Substitutions in an antibody Fv against Gem-associated protein 7

The target was Gem-associated protein 7 from Mucorineae: MNAAERQLRERYLDLWLQATQDKPHMTFYMHGHTQVKGVFCSTDSENNRFRVDQLASPLGLYERVTLRGTDIDRIEYSLKKE

The starting Fv, numbered sequentially along each chain, was: VH: QVQLTESGPGLVAPSQSLSITCTVSGFSLTSRNIHWVRQPPGKGLEWLVVIFAPGVKVYNSALKSRLSISKDNSKSQVFLKMNSLQTDDTAMYYCARSNTMDYWGQGTTLTVSS VL: DIELTQSPATLSVTPGDSVSLSCRASQSISNYLHWYQQKSHESPRLLIKYASTLESGIPSRFSGSGSGTDFTLSINSVETEDFGMYFCQQVNSFPITFGGGTKLEIK

The two are predicted to dock like this:
Amino acid sequence: MNAAERQLRERYLDLWLQATQDKPHMTFYMHGHTQVKGVFCSTDSENNRFRVDQLASPLGLYERVTLRGTDIDRIEYSLKKE
Amino acid sequence: QVQLTESGPGLVAPSQSLSITCTVSGFSLTSRNIHWVRQPPGKGLEWLVVIFAPGVKVYNSALKSRLSISKDNSKSQVFLKMNSLQTDDTAMYYCARSNTMDYWGQGTTLTVSS
Amino acid sequence: DIELTQSPATLSVTPGDSVSLSCRASQSISNYLHWYQQKSHESPRLLIKYASTLESGIPSRFSGSGSGTDFTLSINSVETEDFGMYFCQQVNSFPITFGGGTKLEIK
Repeated sequence: MNAAERQLRERYLDLWLQATQDKPHMTFYMHGHTQVKGVFCSTDSENNRFRVDQLASPLGLYERVTLRGTDIDRIEYSLKKE
Repeated sequence: QVQLTESGPGLVAPSQSLSITCTVSGFSLTSRNIHWVRQPPGKGLEWLVVIFAPGVKVYNSALKSRLSISKDNSKSQVFLKMNSLQTDDTAMYYCARSNTMDYWGQGTTLTVSS
Repeated sequence: DIELTQSPATLSVTPGDSVSLSCRASQSISNYLHWYQQKSHESPRLLIKYASTLESGIPSRFSGSGSGTDFTLSINSVETEDFGMYFCQQVNSFPITFGGGTKLEIK
């Protein structure tokens, strides 16, 4: 792994470490085109699992959920500007 | 007997704020979700917001900057607030229970006009 | 946002006719589609949930079918009380969205 690739990997990990501290609201665009919203709690280093609290869908609210990374097409949330 | 009843000001001037109340009976706000939906005269339905039983809220992003929802479980009331009203906010406003929206109020008319 | 396109916009029929109303989604919504009836000056009334499940108290002349992107509401032998607006609603994704409606009117 060259220096540029290490730097990108470190920025990516820092993003998720910051998100784990902030507990931000995220929108998860699931496989099959479902959109759900919840509070991000944690993910593993390879993003295989996402622990999400208060997952809201049009069908209901789920207090604690583990989403499989392979079921997620895209994640959206706002970064704090501070 | 499940019932939802909306109440609001009827007529409001542009740029002002709206506050509408949904009063429910026959069920507890701690066990059911409440949606707000509006319908401009002669037009279709637009979903605005849901408040879930535990208090989690999801807004229609097109209106999120102007909307807020809250509730008082002990009074069986849900409150919708909308700021910066314009004439195209003129509509019938409904509250509805459940994910299937199987129970609806009769609606309350809002007219935004000078 | 998921768009729901209803067709036709207006459907003129005689009581006793059988009719079908179309709702198409801009992307797959599985079976997460509901149908509502709205008569003049009334609140919407839930008819069909999850594409094909008839709501309790709704006459059996109403039925729903479809999945994915193409959905149909069928009314077998329209009665005079059935005239009004019909809306589809998707509950697959936020924001929850409704179709533009089909007006069922007397010919």

All structures and binding outcomes here were model predictions, and experiments might show something different.

In round 1, with VH Asn99→Asp and VL Val91→Thr, predicted affinity stayed about the same. VH Asp99 only grazed target Pro58 and Leu59, as the asparagine had. VL Thr91 rested against target Leu59, which the valine had merely brushed, but the pair brought no clear gain. The starting design remained the template, the best design so far.

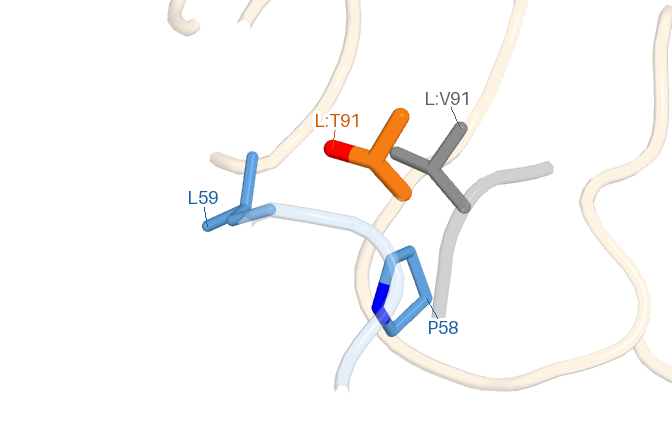
VL Val91→Thr beside target Pro58 and Leu59, with the old side chain gray, the new one orange and target residues blue. Here and below, any dashes link polar atoms that lie close in one sampled model; the text goes by what most predictions agree on, which may be fewer bonds.

Under round 2's VL Phe94→Trp, the modelled interaction was more favourable. The phenylalanine, in CDR-L3, had lain against target Ala56, Ser57 and Pro58. Tryptophan kept those contacts, reached target Gln35, Val36 and Lys37, and hydrogen-bonded to the target's Ala56 backbone, while its own backbone bonded to Gln35. Its larger ring and NH donor probably helped it bridge the two stretches of the target. This became the template.

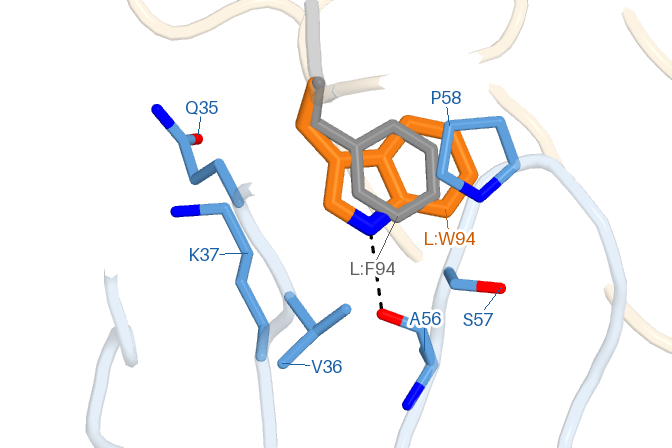
VL Phe94→Trp with target Gln35 to Lys37 and Ala56 to Pro58.

Round 3's binder, carrying VH Asn99→Ser, roughly matched the template in predicted binding. The asparagine, in CDR-H3, had no stable contact in this template, whereas serine touched target Leu59. That contact apparently added little, and the substitution was not kept.

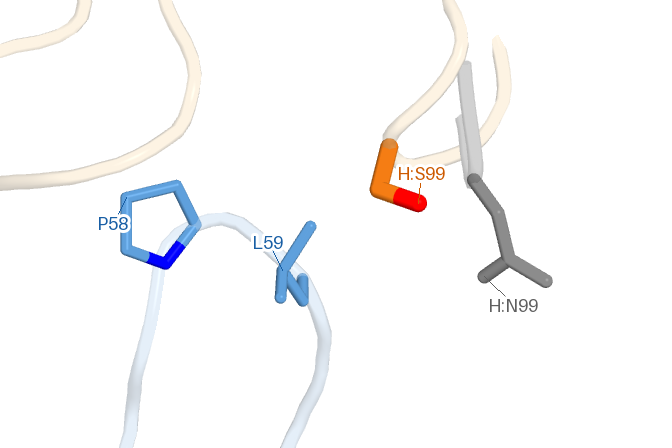
VH Asn99→Ser near target Pro58 and Leu59.

The round 4 variant, VH Phe52→Leu with VL Tyr50→Arg, was predicted to bind far worse and could not be placed reliably on the target. VH Phe52, in CDR-H2, had covered target Ala56, Gly60 and Leu61, while VL Tyr50 had only skimmed target Leu59. Losing a flat ring over those small and nonpolar residues seemed the likelier cause, though the new charge could have contributed.

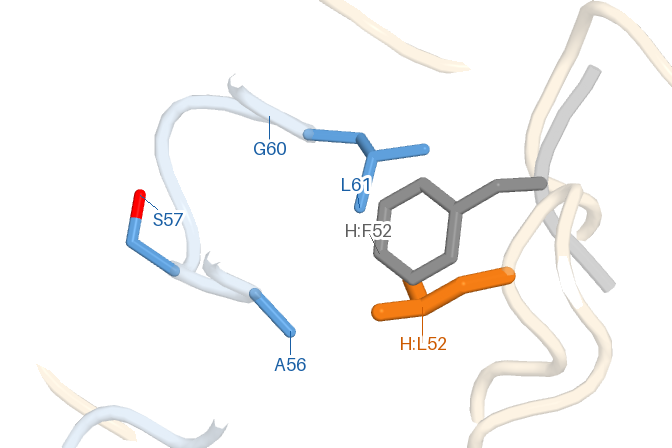
VH Phe52→Leu with target Ala56, Ser57, Gly60 and Leu61.

When VH Phe52→Tyr and VH Pro54→Ala were introduced in round 5, computed binding weakened sharply, and no dependable complex emerged. The first added a hydroxyl to a ring on a largely nonpolar patch. The second removed a rigid residue that had leaned on target Leu61. Their effects could not be separated.

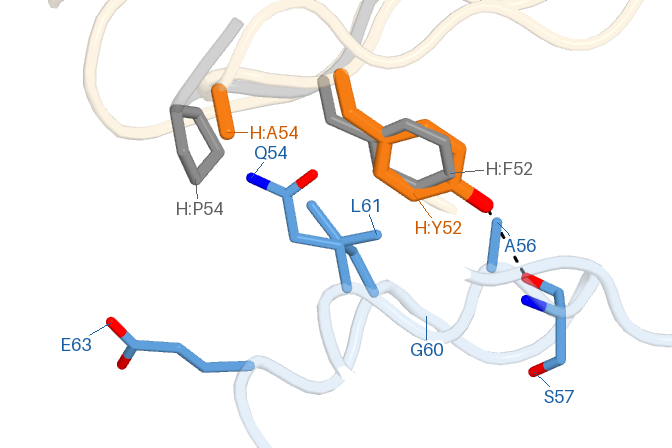
VH Phe52→Tyr and VH Pro54→Ala near target Gln54, Ala56, Gly60 and Leu61.

Given VH Pro54→Gly and VL Trp94→Phe in round 6, the model expected greatly diminished binding, with no clear binding geometry. The reversion gave up the ring that had reached target Gln35 to Lys37. Glycine may also have loosened CDR-H2 and cost it the proline's contact with target Leu61.

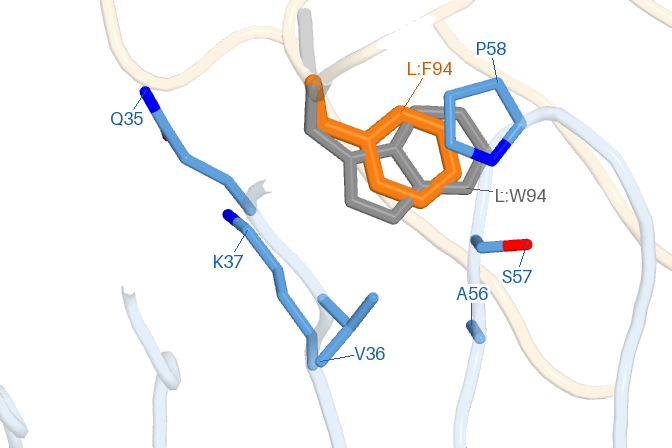
VL Trp94→Phe with target Gln35 to Lys37 and Ala56 to Pro58.

With VH Pro54→Ala and VL Ile96→Leu in round 7, predicted affinity fell, and the binder's placement became uncertain. The proline had touched target Leu61, and the isoleucine target Pro58. Another loss without the proline suggested that its ring mattered, although leucine's different branching might also have fitted poorly.

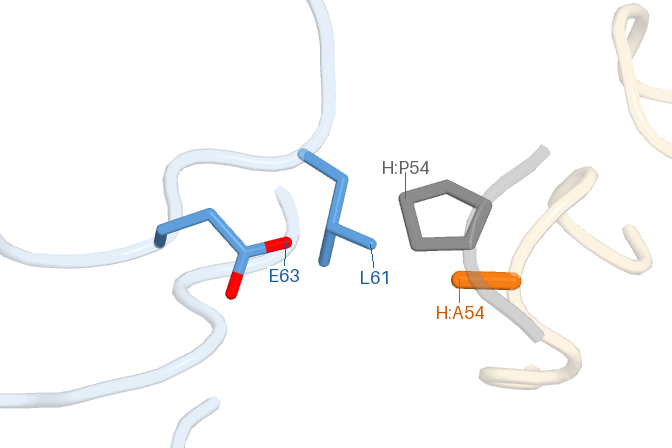
VH Pro54→Ala near target Leu61 and Glu63.

Under VH Phe52→Trp and VL Ser28→Asn in round 8, the modelled interaction was essentially unaffected. Tryptophan covered target Ala56, Gly60 and Leu61 just as phenylalanine had, suggesting room for a larger aromatic. VL residue 28 stayed at the fringe, near target Gly32 and His33. Elsewhere, VH Asn99 gained a hydrogen bond and packing with target Leu59, and VL Val91 met target Pro58, but VL Trp94 lost target Val36. The template stood.

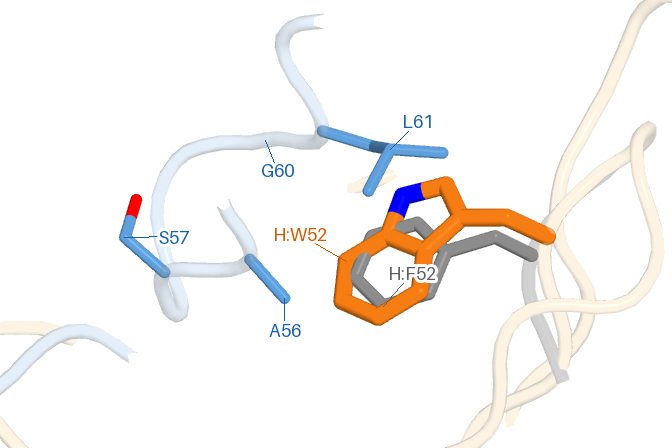
VH Phe52→Trp with target Ala56, Ser57, Gly60 and Leu61.

Round 9's binder, carrying VL Trp94→Ile alone, fell far short of the template in predicted binding and had no trustworthy pose. Isoleucine is hydrophobic, but it presumably could neither span the target's Gln35 and Ala56 strands nor replace the indole's hydrogen bond.

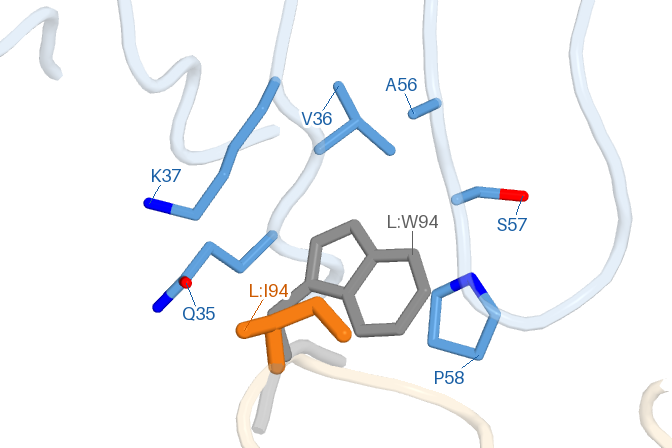
VL Trp94→Ile, laid onto the template's pose, with target Gln35 to Lys37 and Ala56 to Pro58.

The VL Ile96→Val variant of round 10 was predicted to bind about as well as the template and was not adopted. Valine kept the contact with target Pro58, and VH Asn99 picked up a hydrogen bond to the target's Leu59 backbone. The smaller beta-branched side chain seemed sufficient.

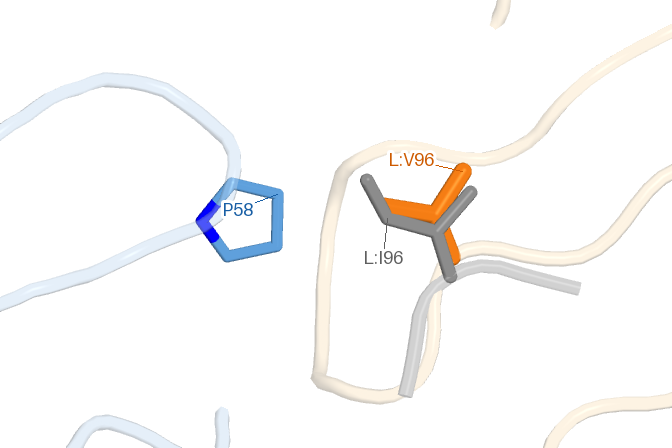
VL Ile96→Val beside target Pro58.

When VH Phe52→Leu and VL Tyr50→Thr entered the template in round 11, computed binding was much weaker and the complex was poorly defined. Threonine is small and neutral, yet the result echoed round 4. That pointed toward the ring lost from target Ala56, Gly60 and Leu61, although both variants also lacked VL Tyr50.

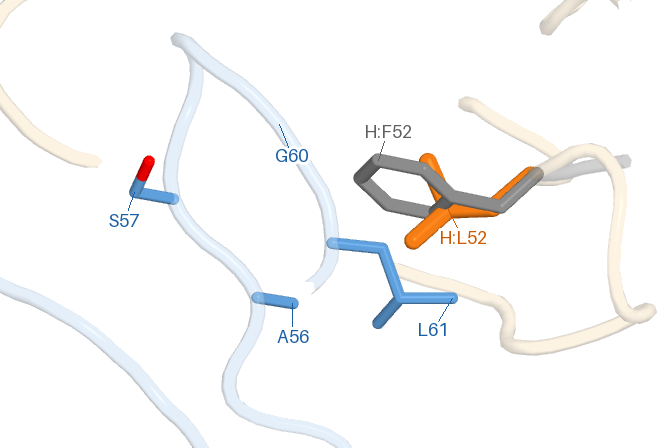
VH Phe52→Leu, laid onto the template's pose, with target Ala56, Ser57, Gly60 and Leu61.

Given VL Trp94→Leu in round 12, the model expected far poorer binding and could not settle on an orientation. Like isoleucine, leucine lacked the broad face and hydrogen-bond donor that tryptophan had offered around target Ala56. Hydrophobicity alone appeared insufficient here.

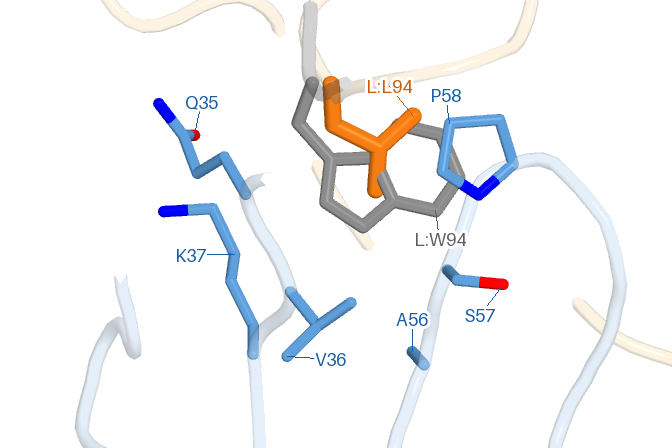
VL Trp94→Leu, laid onto the template's pose, with target Gln35 to Lys37 and Ala56 to Pro58.

With VH Val56→Gly and VL Ser93→Arg in round 13, predicted affinity dropped steeply, leaving no reliable structure to inspect. The valine had contacted target Gln54 and Leu61, and the serine had hydrogen-bonded to the target's Gln35 backbone. Lost packing, crowding by the long, charged arginine, or both could have been responsible.

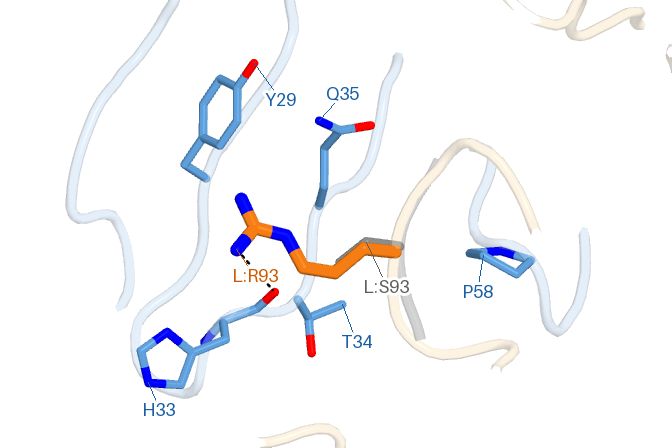
VL Ser93→Arg near target Tyr29, His33, Thr34, Gln35 and Pro58.

Under VH Val58→Phe and VL Tyr32→His in round 14, the modelled interaction was far more favourable. Valine had reached only target Lys37, whereas phenylalanine spread across Gln35, Val36, Lys37 and Ala56. VL His32, in CDR-L1, kept the tyrosine's contact with target Leu59.

The binder also shifted. The backbone of VH Lys57 gained a hydrogen bond to target Lys37, VH Val56 moved from target Gln54 and Leu61 to Lys37 and Ala56, and VL Ser93 lost its bond to target Gln35. Broader aromatic coverage of the strands was a plausible explanation, but neither substitution was tested alone. Both passed into the new template.

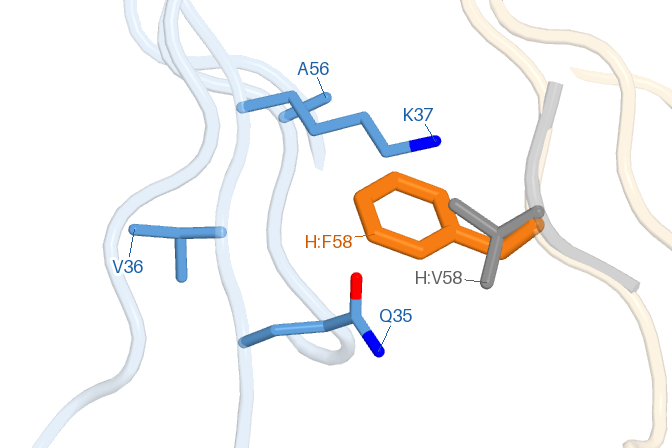
VH Val58→Phe with target Gln35, Val36, Lys37 and Ala56, the old binder laid onto the new pose.

Round 15's binder, carrying VH Phe52→Tyr and VL His32→Tyr, underperformed that template in predicted binding. VH Tyr52 retained the ring's contacts and added a hydrogen bond to the target's Ser57 backbone, while VL Tyr32 still met target Leu59. The contacts did not explain the decline.

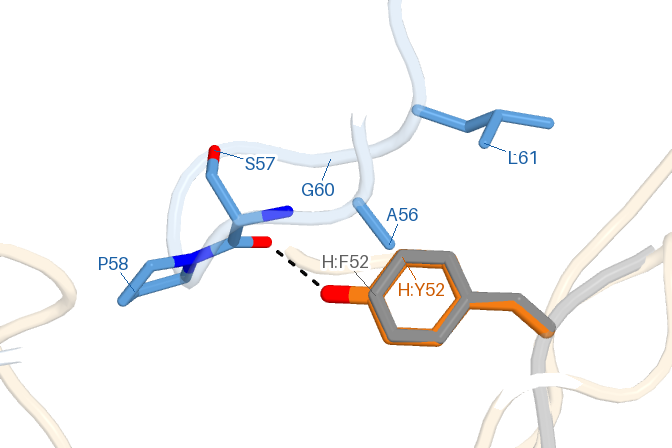
VH Phe52→Tyr with target Ala56, Ser57, Pro58, Gly60 and Leu61.

The round 16 variant, VH Val56→Phe with VH Asn99→Ser, was predicted to bind better and became the template. Phenylalanine kept target Lys37 and Ala56 and added His25, Gly38 and Gln54. VH Asn99 had by then been bonding to the backbone of target Ser57 and Pro58 and lying against Pro58 to Gly60. Serine bonded to the backbone of target Pro58 and Gly60 and packed only against Leu59. Its neutral showing in round 3 hinted that the new ring drove the gain, but that test preceded the shift in pose.

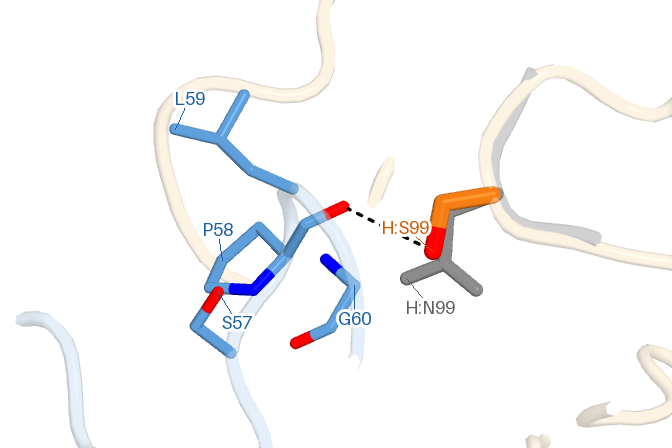
VH Asn99→Ser with target Ser57, Pro58, Leu59 and Gly60.

When VH Phe52→Leu and VL Asn92→His were introduced in round 17, computed binding weakened greatly, with no credible placement on the target. VL Asn92 had made only glancing contact with target Thr34 and Pro58. Leucine at VH 52 had now accompanied large losses with three different partner substitutions, implicating the missing ring over target Ala56, Gly60 and Leu61.

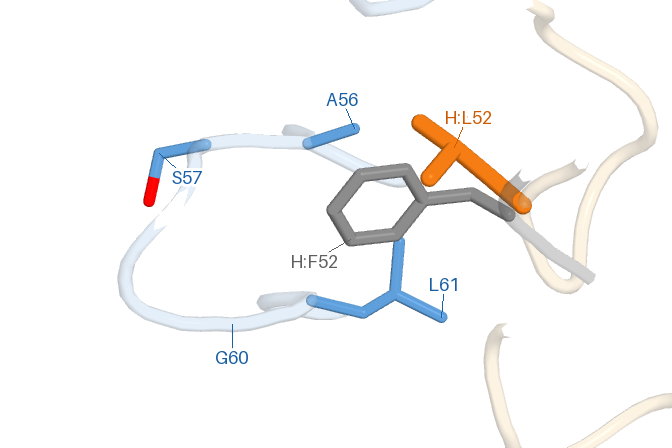
VH Phe52→Leu beside target Ala56, Ser57, Gly60 and Leu61.

Given VH Pro54→Ser alone in round 18, the model expected diminished binding. Proline had nestled against target Gln54 and Leu61, which serine hardly reached. The proline probably supplied both nonpolar surface and loop rigidity, consistent with the losses in variants carrying alanine or glycine there.

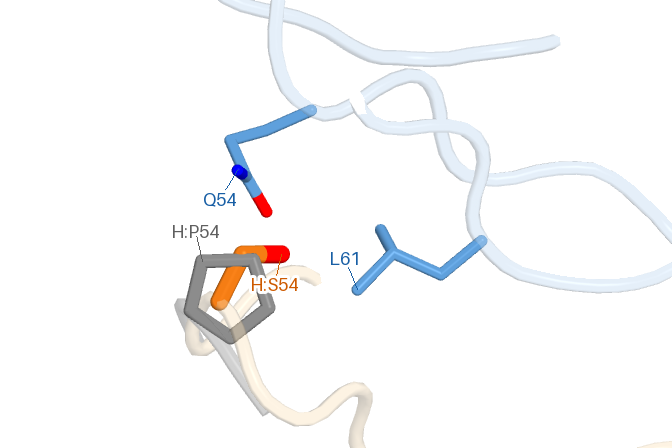
VH Pro54→Ser near target Gln54 and Leu61.

The best design was the round 16 template, combining VH Val56→Phe, Val58→Phe and Asn99→Ser with VL Tyr32→His and Phe94→Trp. It was predicted to bind far better than the start, with moderate confidence in the modelled interface.

Its sequence was: VH: QVQLTESGPGLVAPSQSLSITCTVSGFSLTSRNIHWVRQPPGKGLEWLVVIFAPGFKFYNSALKSRLSISKDNSKSQVFLKMNSLQTDDTAMYYCARSSTMDYWGQGTTLTVSS VL: DIELTQSPATLSVTPGDSVSLSCRASQSISNHLHWYQQKSHESPRLLIKYASTLESGIPSRFSGSGSGTDFTLSINSVETEDFGMYFCQQVNSWPITFGGGTKLEIK

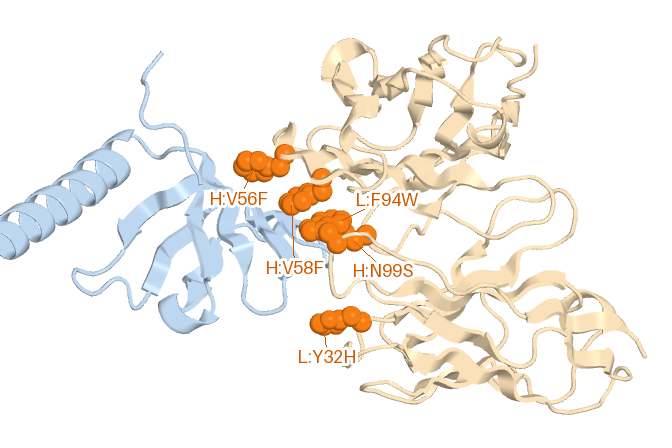
The final complex, with the target pale blue, the binder pale orange and side chains that differ from the start as orange spheres.

Against this target, the predictions favoured aromatic rings laid across its Gln35 to Lys37 and Ala56 to Leu61 segments, supported by hydrogen bonds to its backbone. The clearest preference was tryptophan at VL 94, which ended up against target Gln35, Ser57 and Pro58. CDR-H2 carried much of the rest, with phenylalanine or tryptophan at VH 52, proline at VH 54, a backbone bond from VH Lys57, and phenylalanines at VH 56 and 58. Those last two rings arrived paired with VH Ser99 and VL His32, both beside target Leu59, so their individual shares remained uncertain.

The predictions disfavoured aliphatic replacements at VL 94 and the loss of VH Pro54. On the weaker evidence of paired substitutions, they also argued against leucine or tyrosine at VH 52, and against VH Gly56 combined with VL Arg93.